Side-chain swaps in an antibody against the Obg OCT domain

The target is the OCT domain of the GTPase Obg from Anoxybacillus flavithermus: KLEKEEAPFHITRDDDGTFILSGEKIEKLFKMTDFSREESVRRFARQLRSLGVDDALRARGAKDGDIVKLLNYEFEFVD

The starting binder is an antibody Fv: VH: QVQLQQSGPELVRPGVSVKISCKGSGYLFVSDSMHWVKQSHAESLEWIGVINPILFRSNYNQKFKDKATMTVDISSSTAYLELARLTSEDSAIYYCARTSVGLYSLDYWGQGTLVTVSS VL: DIVMTQTPKFLLVSAGDKVTITCKASQSVDTVLTWYQQKPGQSPKLLIYYANKLYAGVPDRFTGSGYGTDFTFTISTVQAEDLAVYFCQQKESRPRTFGGGTKVEIK

Predicted complex (target, then binder):
Amino acid sequence: KLEKEEAPFHITRDDDGTFILSGEKIEKLFKMTDFSREESVRRFARQLRSLGVDDALRARGAKDGDIVKLLNYEFEFVD
Amino acid sequence: QVQLQQSGPELVRPGVSVKISCKGSGYLFVSDSMHWVKQSHAESLEWIGVINPILFRSNYNQKFKDKATMTVDISSSTAYLELARLTSEDSAIYYCARTSVGLYSLDYWGQGTLVTVSS
Amino acid sequence: DIVMTQTPKFLLVSAGDKVTITCKASQSVDTVLTWYQQKPGQSPKLLIYYANKLYAGVPDRFTGSGYGTDFTFTISTVQAEDLAVYFCQQKESRPRTFGGGTKVEIK
Repeated sequence: KLEKEEAPFHITRDDDGTFILSGEKIEKLFKMTDFSREESVRRFARQLRSLGVDDALRARGAKDGDIVKLLNYEFEFVD
Repeated sequence: QVQLQQSGPELVRPGVSVKISCKGSGYLFVSDSMHWVKQSHAESLEWIGVINPILFRSNYNQKFKDKATMTVDISSSTAYLELARLTSEDSAIYYCARTSVGLYSLDYWGQGTLVTVSS
Repeated sequence: DIVMTQTPKFLLVSAGDKVTITCKASQSVDTVLTWYQQKPGQSPKLLIYYANKLYAGVPDRFTGSGYGTDFTFTISTVQAEDLAVYFCQQKESRPRTFGGGTKVEIK
């Protein structure tokens, strides 16, 4: 039995062009983040960068101003 | 209710720097990017750039790349615009405005900060 | 940079008149075009997003249309309170650029 290593996140695109970030690891990091505290948000940003989320979005054609969704949270991609 | 409250007017001499603040309230500060816009006169709006508080990424209009620096302080829900080496051409009203992600538009604007550079 | 050419620059009209303002983009911005209103002494206010969608609370006398490079903003029956400068802005490409504005005055 060969088991595939699960990617740390997945990117899909919905019908209106929104990039959907998903995956157990990235969703857990998001849920643990206190978005009212700067050091918590900076840690989350570093974790996303370390996982290669920015590069993966660019590789999928994300450009400045495109919408990215992670769970119930939407934000603007800034390149 | 969403509000963006900017710091008061600045009267400065050429060559110095100023730092303008923009405090957001009534929404989750990190949920929307903050934009800065310069208004030199009634019919002149120029986009300076955008800062994303959740990813700590900024994108600047090339025209302002060596003039403006955008930062955020998430703990105080405040965005900042610093303008360096001011000249008379920098005299303007500076606005912060947030992106409504679902609308792809600047739905709430600060009241503006007048910067006057005089010799 | 995408240049947004906004015409006319100035309109002097009577209450009840139809106002038409045009923005032309130097290259396609699809439907990612926004119209703002700035009354004297105030910050800009969002009127229309995505070329033709009315922002909440904006009266329906304001309409927008267009796609690609040619966009039109219309006030069907202008009111005295509509005295303002109107701006288009594209968000399709960096840097985001505004039109040069149209000042609307009421006789």

The site on the target combines hydrophobic residues, including Phe35, Val41, Phe44, Tyr73, Phe75 and Val78, with acids such as Asp54, Glu74 and Glu76 and several arginines. Antibody residues carry the prefix H: (heavy) or L: (light), target residues have none, and numbering runs sequentially along each chain. Every structure and binding outcome here is computed, and nothing has been measured.

The first mutant is H:S58T. Per the model, it probably does not alter affinity. The starting antibody has no reliably predicted placement on the target, and an extra methyl group in CDR-H2 does not give it one. The start remains the best design so far.

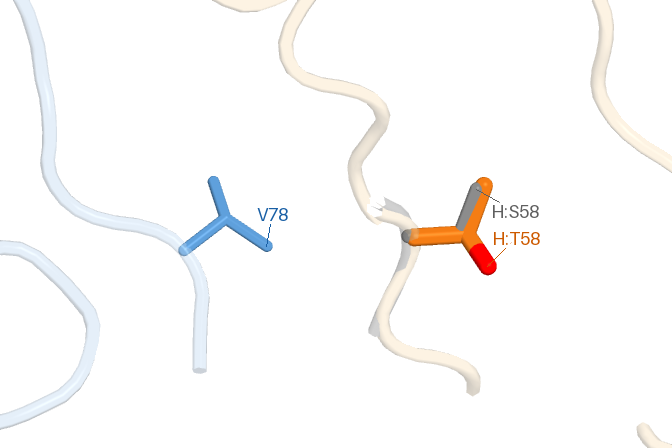
H:S58T is shown with target Val78, the old side chain in gray, the new one in orange and the target in blue. These views use one predicted model apiece and draw its polar contacts as dashes; a bond that most other predictions lack is treated as absent in the text.

For H:R57K, the computed verdict is that the swap is inconsequential. One positive side chain replaces another in CDR-H2, the placement stays uncertain, and the swap is set aside.

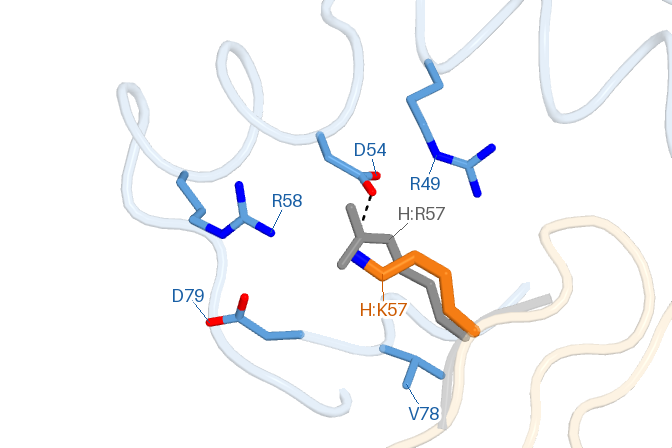
H:R57K is shown with target Arg49, Asp54, Arg58, Val78 and Asp79.

The H:S31K+H:F56Y mutant shows unchanged predicted binding. Adding a charge to CDR-H1 and a hydroxyl to CDR-H2 still yields no dependable contacts to interpret. Neither is kept.

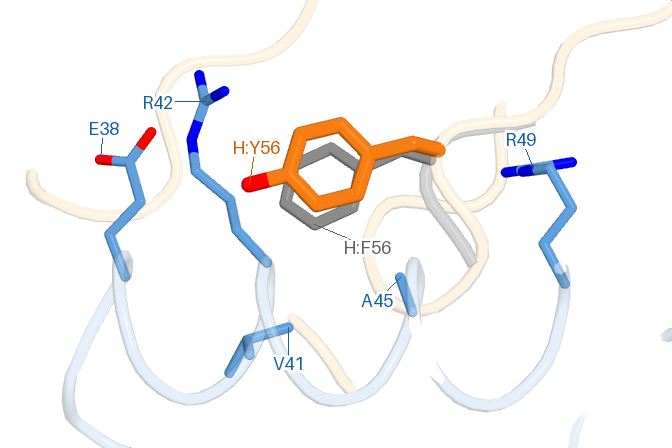
H:F56Y is shown with target Val41, Arg42 and Ala45.

The modeling suggests that H:S58L+H:Y104L does not change binding relative to the start. These leucines make CDR-H2 and CDR-H3 less polar, but the antibody still finds no settled position, and both are dropped.

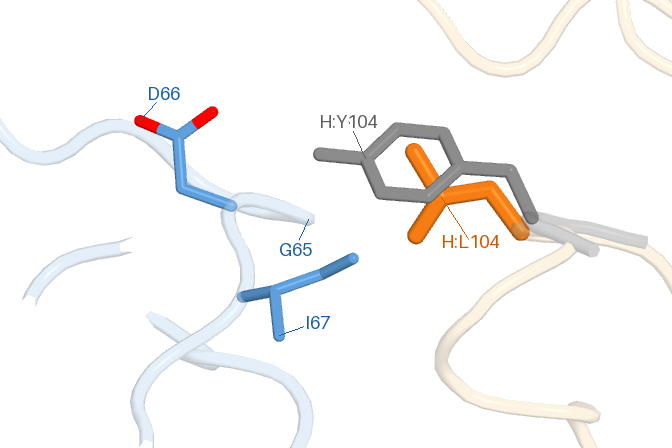
H:Y104L is shown with target Gly65, Asp66 and Ile67.

Once H:G102R is introduced, the antibody is predicted to become a tighter binder. It now docks in a defined way, with H:Arg102 of CDR-H3 lying against target Glu74 and forming a salt bridge to it. The charge pair may help position the loop, and replacing a flexible glycine may also stiffen it. This mutant becomes the best design so far.

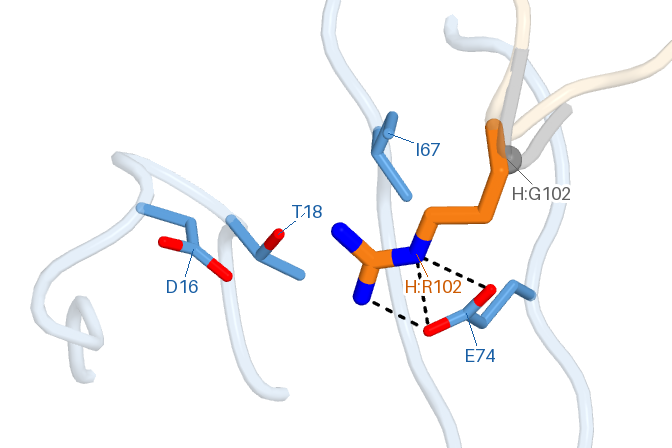
H:G102R is shown with target Ile67 and Glu74.

The binder bearing H:S33Y+L:R96K is expected to stick far worse than the best design so far. Beforehand, H:Ser33 just grazes target Glu76 and Val78, while L:Arg96 forms salt bridges with Asp64 and Glu76. Afterward, the antibody can no longer be placed reliably. A bulky tyrosine may not fit where serine sits, but the lysine could share the blame. Both are discarded.

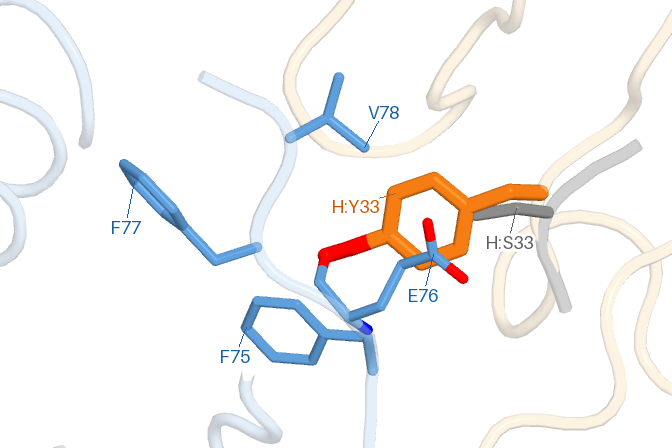
H:S33Y is shown with target Phe75, Glu76, Phe77 and Val78.

According to the model, H:I54F probably leaves affinity where it is. H:Ile54 in CDR-H2 rests against target Phe35, Phe44 and Phe75. Phenylalanine keeps these partners and reaches Leu48, while neighboring H:Leu55 gains contact with Ala45 and Leu48 and a backbone hydrogen bond to Arg49. The added contacts bring no clear predicted benefit, so isoleucine stays.

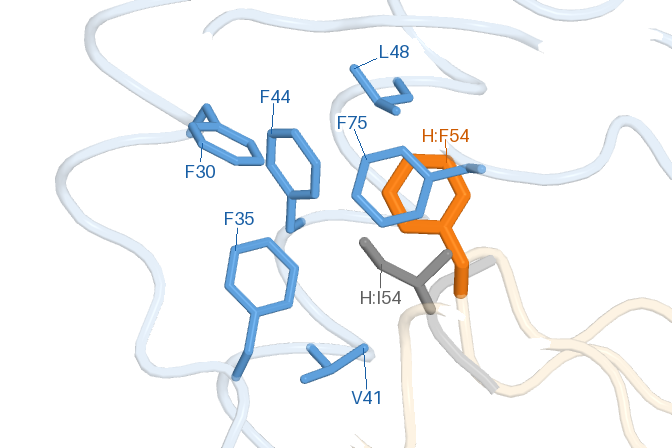
H:I54F is shown with target Phe35, Phe44, Leu48 and Phe75.

L:R96L is judged inconsequential for predicted binding. This CDR-L3 position gives up its salt bridges to target Asp64 and Glu76, the leucine finds no lasting partner, and H:Tyr104 loses contact with Gly65. Those bridges seem to contribute little overall, perhaps because pairing charges also means stripping water from them. The swap is not adopted.

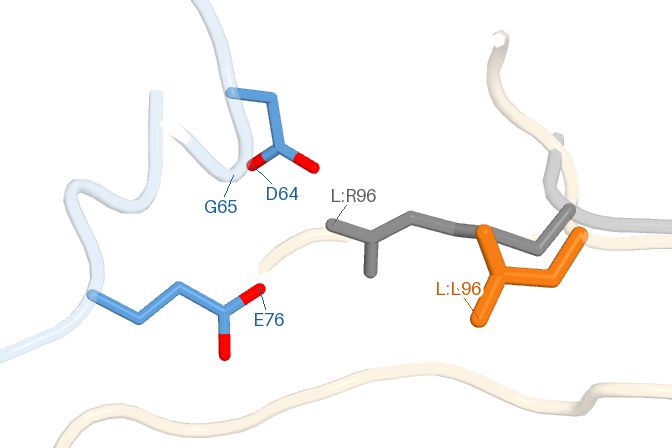
L:R96L is shown with target Asp64, Gly65 and Glu76.

The H:T99L mutant shows better predicted binding. Threonine at this CDR-H3 position only brushes target Glu76, whereas the longer leucine rests against it, plausibly filling a gap. Even a charged residue like glutamate offers carbon atoms for such packing. The gain comes despite the loss of the H:Arg102 salt bridge to Glu74, so that bridge appears dispensable here. H:Leu99 is carried forward.

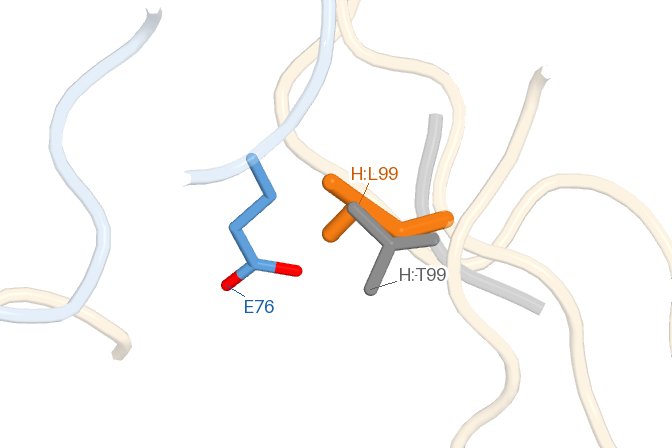
H:T99L is shown with target Glu76.

The modeled complex suggests that H:I54L+H:R57K tightens binding over the best design so far. H:Leu54 retains target Phe35, Phe44 and Phe75 and adds Tyr73, which H:Ser31 now touches too. Like the arginine before it, H:Lys57 pairs with Asp54, lies against Val78 and sits near the positive Arg58, but it lacks the bridge to Asp79. Better packing among the aromatic rings is a tempting explanation. However, H:R57K was tested alone only before the antibody had a defined placement, so the credit cannot be divided. Both swaps are kept.

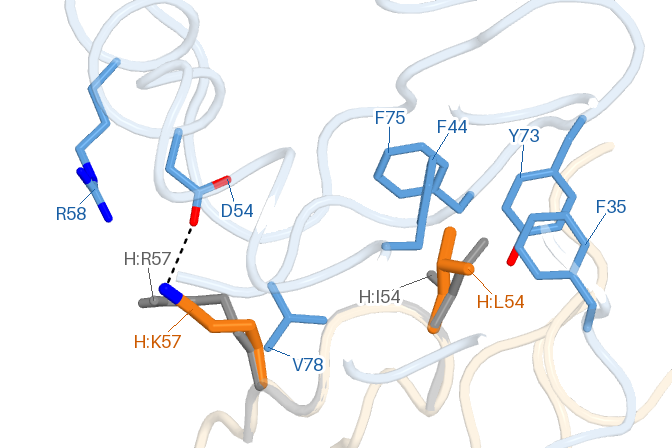
H:I54L+H:R57K is shown with target Phe35, Phe44, Asp54, Tyr73, Phe75 and Val78.

With H:N52S introduced, the antibody becomes a tighter binder in the model. The asparagine in CDR-H2 hydrogen-bonds to the backbone of target Glu76 and touches Val78, and serine keeps only the Val78 contact. Nearby, H:Leu55 trades Ala45 for Phe77, and H:Lys57 gains a salt bridge to Asp79 while coming close to the positive Arg49. The smaller residue may let the loop settle in a way that outweighs the lost hydrogen bond. This is the new best design so far.

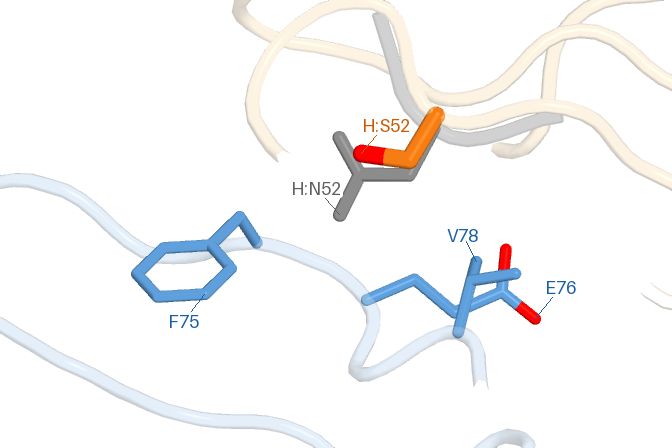
H:N52S is shown with target Phe75, Glu76 and Val78.

The binder bearing H:D32Y is predicted to hold the target about as well as the best design so far. Neither aspartate nor tyrosine at this CDR-H1 position makes a persistent contact. Neighboring H:Ser31 loses its backbone hydrogen bond to target Tyr73 at no evident cost. Aspartate stays.

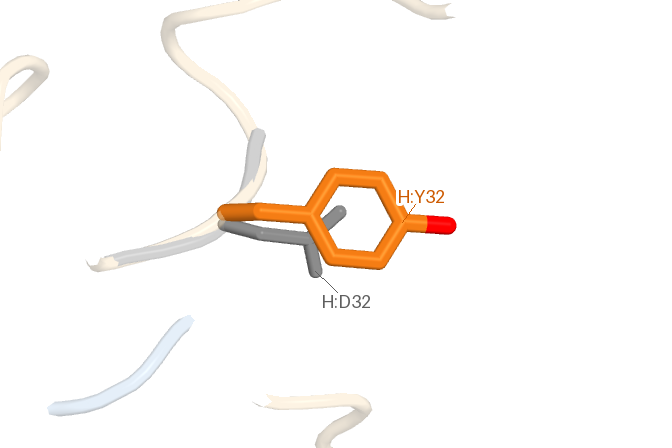
H:D32Y is shown with no target residue near enough to draw.

Per the model, H:L54Y probably lowers affinity sharply. Tyrosine still meets target Phe35, Phe44 and Phe75, but exchanges Tyr73 for Leu48. Elsewhere, H:Ser33 loses its packing against Glu76, H:Leu55 leaves Phe77, and H:Lys57 is no longer near Arg49. Phenylalanine has the same partners without penalty in an earlier background, so ring size alone is an unlikely cause. The hydroxyl may be costly to bury in this hydrophobic patch. Leucine is retained.

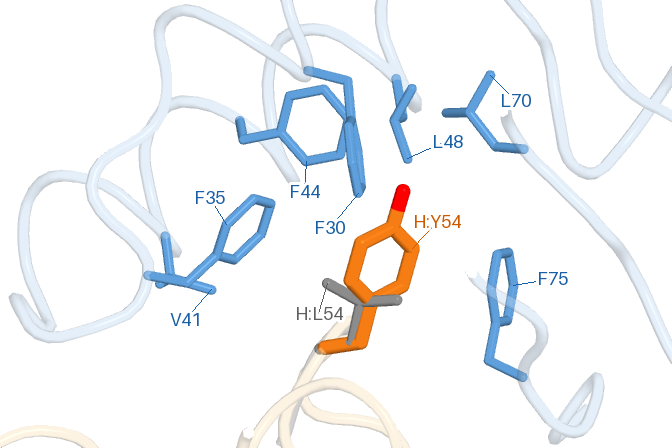
H:L54Y is shown with target Phe35, Phe44, Leu48 and Phe75.

For H:F56E, the computed verdict is detrimental. The phenylalanine lies along a target helix, against Val41, Arg42 and Ala45, and glutamate replaces that packing with a salt bridge to Arg49. H:Leu55 gains Val78 and L:Arg96 bridges to Glu76, but H:Val30 and H:Leu54 both lose Phe35, and H:Ser31 loses its hydrogen bond to Tyr73. The new charge pairs apparently do not repay the lost nonpolar contact, and the swap is rejected.

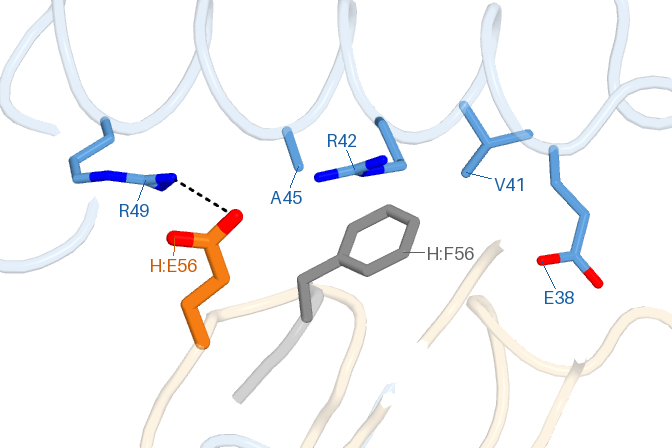
H:F56E is shown with target Val41, Arg42, Ala45 and Arg49.

The H:S52G+H:K57I mutant shows much poorer predicted binding. Glycine scarcely reaches target Val78, where serine sat snugly. Isoleucine keeps the lysine's Val78 contact and removes a positive charge near Arg49 and Arg58, but forfeits the bridges to Asp54 and Asp79. H:Val30 also loses Val41, H:Leu55 loses Phe75, and H:Ser31 loses its hydrogen bond to Tyr73. A looser loop, the missing charge pairs or both could be responsible. Neither swap is kept.

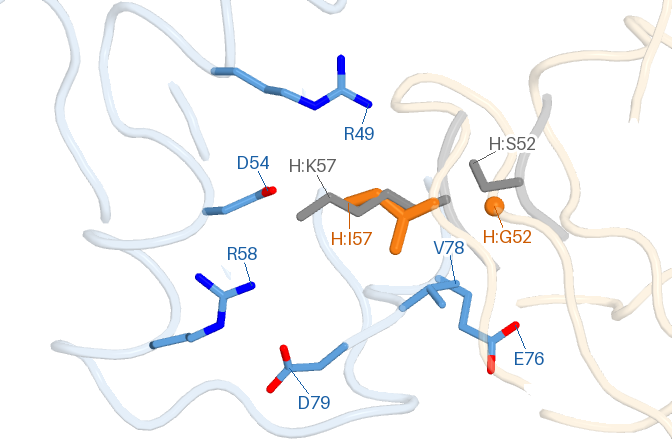
H:S52G+H:K57I is shown with target Asp54, Val78 and Asp79.

The modeled complex suggests that H:L28V does not change binding. H:Leu28 in CDR-H1 touches target Phe35, while the shorter valine makes no lasting contact, so this interaction seems to matter little. Leucine stays.

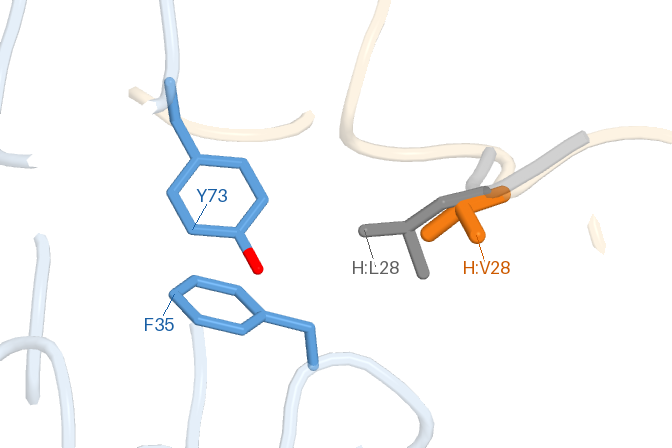
H:L28V is shown with target Phe35 and Tyr73.

The best design overall carries H:N52S+H:I54L+H:R57K+H:T99L+H:G102R. Its interface is modeled with confidence, and it is predicted to bind far better than the start. Its sequence is: VH: QVQLQQSGPELVRPGVSVKISCKGSGYLFVSDSMHWVKQSHAESLEWIGVISPLLFKSNYNQKFKDKATMTVDISSSTAYLELARLTSEDSAIYYCARLSVRLYSLDYWGQGTLVTVSS VL: DIVMTQTPKFLLVSAGDKVTITCKASQSVDTVLTWYQQKPGQSPKLLIYYANKLYAGVPDRFTGSGYGTDFTFTISTVQAEDLAVYFCQQKESRPRTFGGGTKVEIK

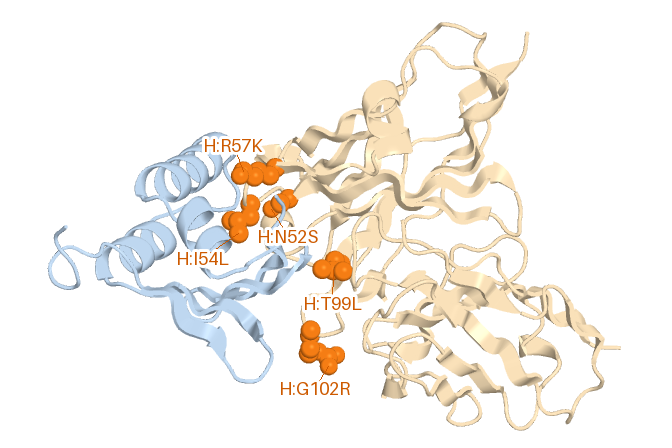
The whole final complex is shown with the target in pale blue, the binder in pale orange and the side chains that differ from the start as orange spheres.

Against this target, the predictions favor an interface built around a hydrophobic CDR-H2. H:Leu54 sits among target Phe35, Phe44, Tyr73 and Phe75, H:Leu55 meets Phe75 and Phe77, and H:Phe56 covers the helix at Val41 to Ala45. Around these, the favored combination is a small serine at H:52 beside Val78 and a positive side chain at H:57 that reaches Asp54 and Asp79. In CDR-H3, the model prefers leucine at H:99 against Glu76, which also takes hydrogen bonds from H:Ser33 and H:His35. It prefers arginine to glycine at H:102 as well, although the final contacts do not explain why.

The predictions argue against tyrosine at H:54, against trading the ring at H:56 for an acid, and against the pairs H:S33Y+L:R96K and H:S52G+H:K57I. The single swaps tried at H:28, H:32 and L:96 make little difference. Overall, well-fitted nonpolar packing is a better guide to predicted affinity here than simply adding contacts or salt bridges.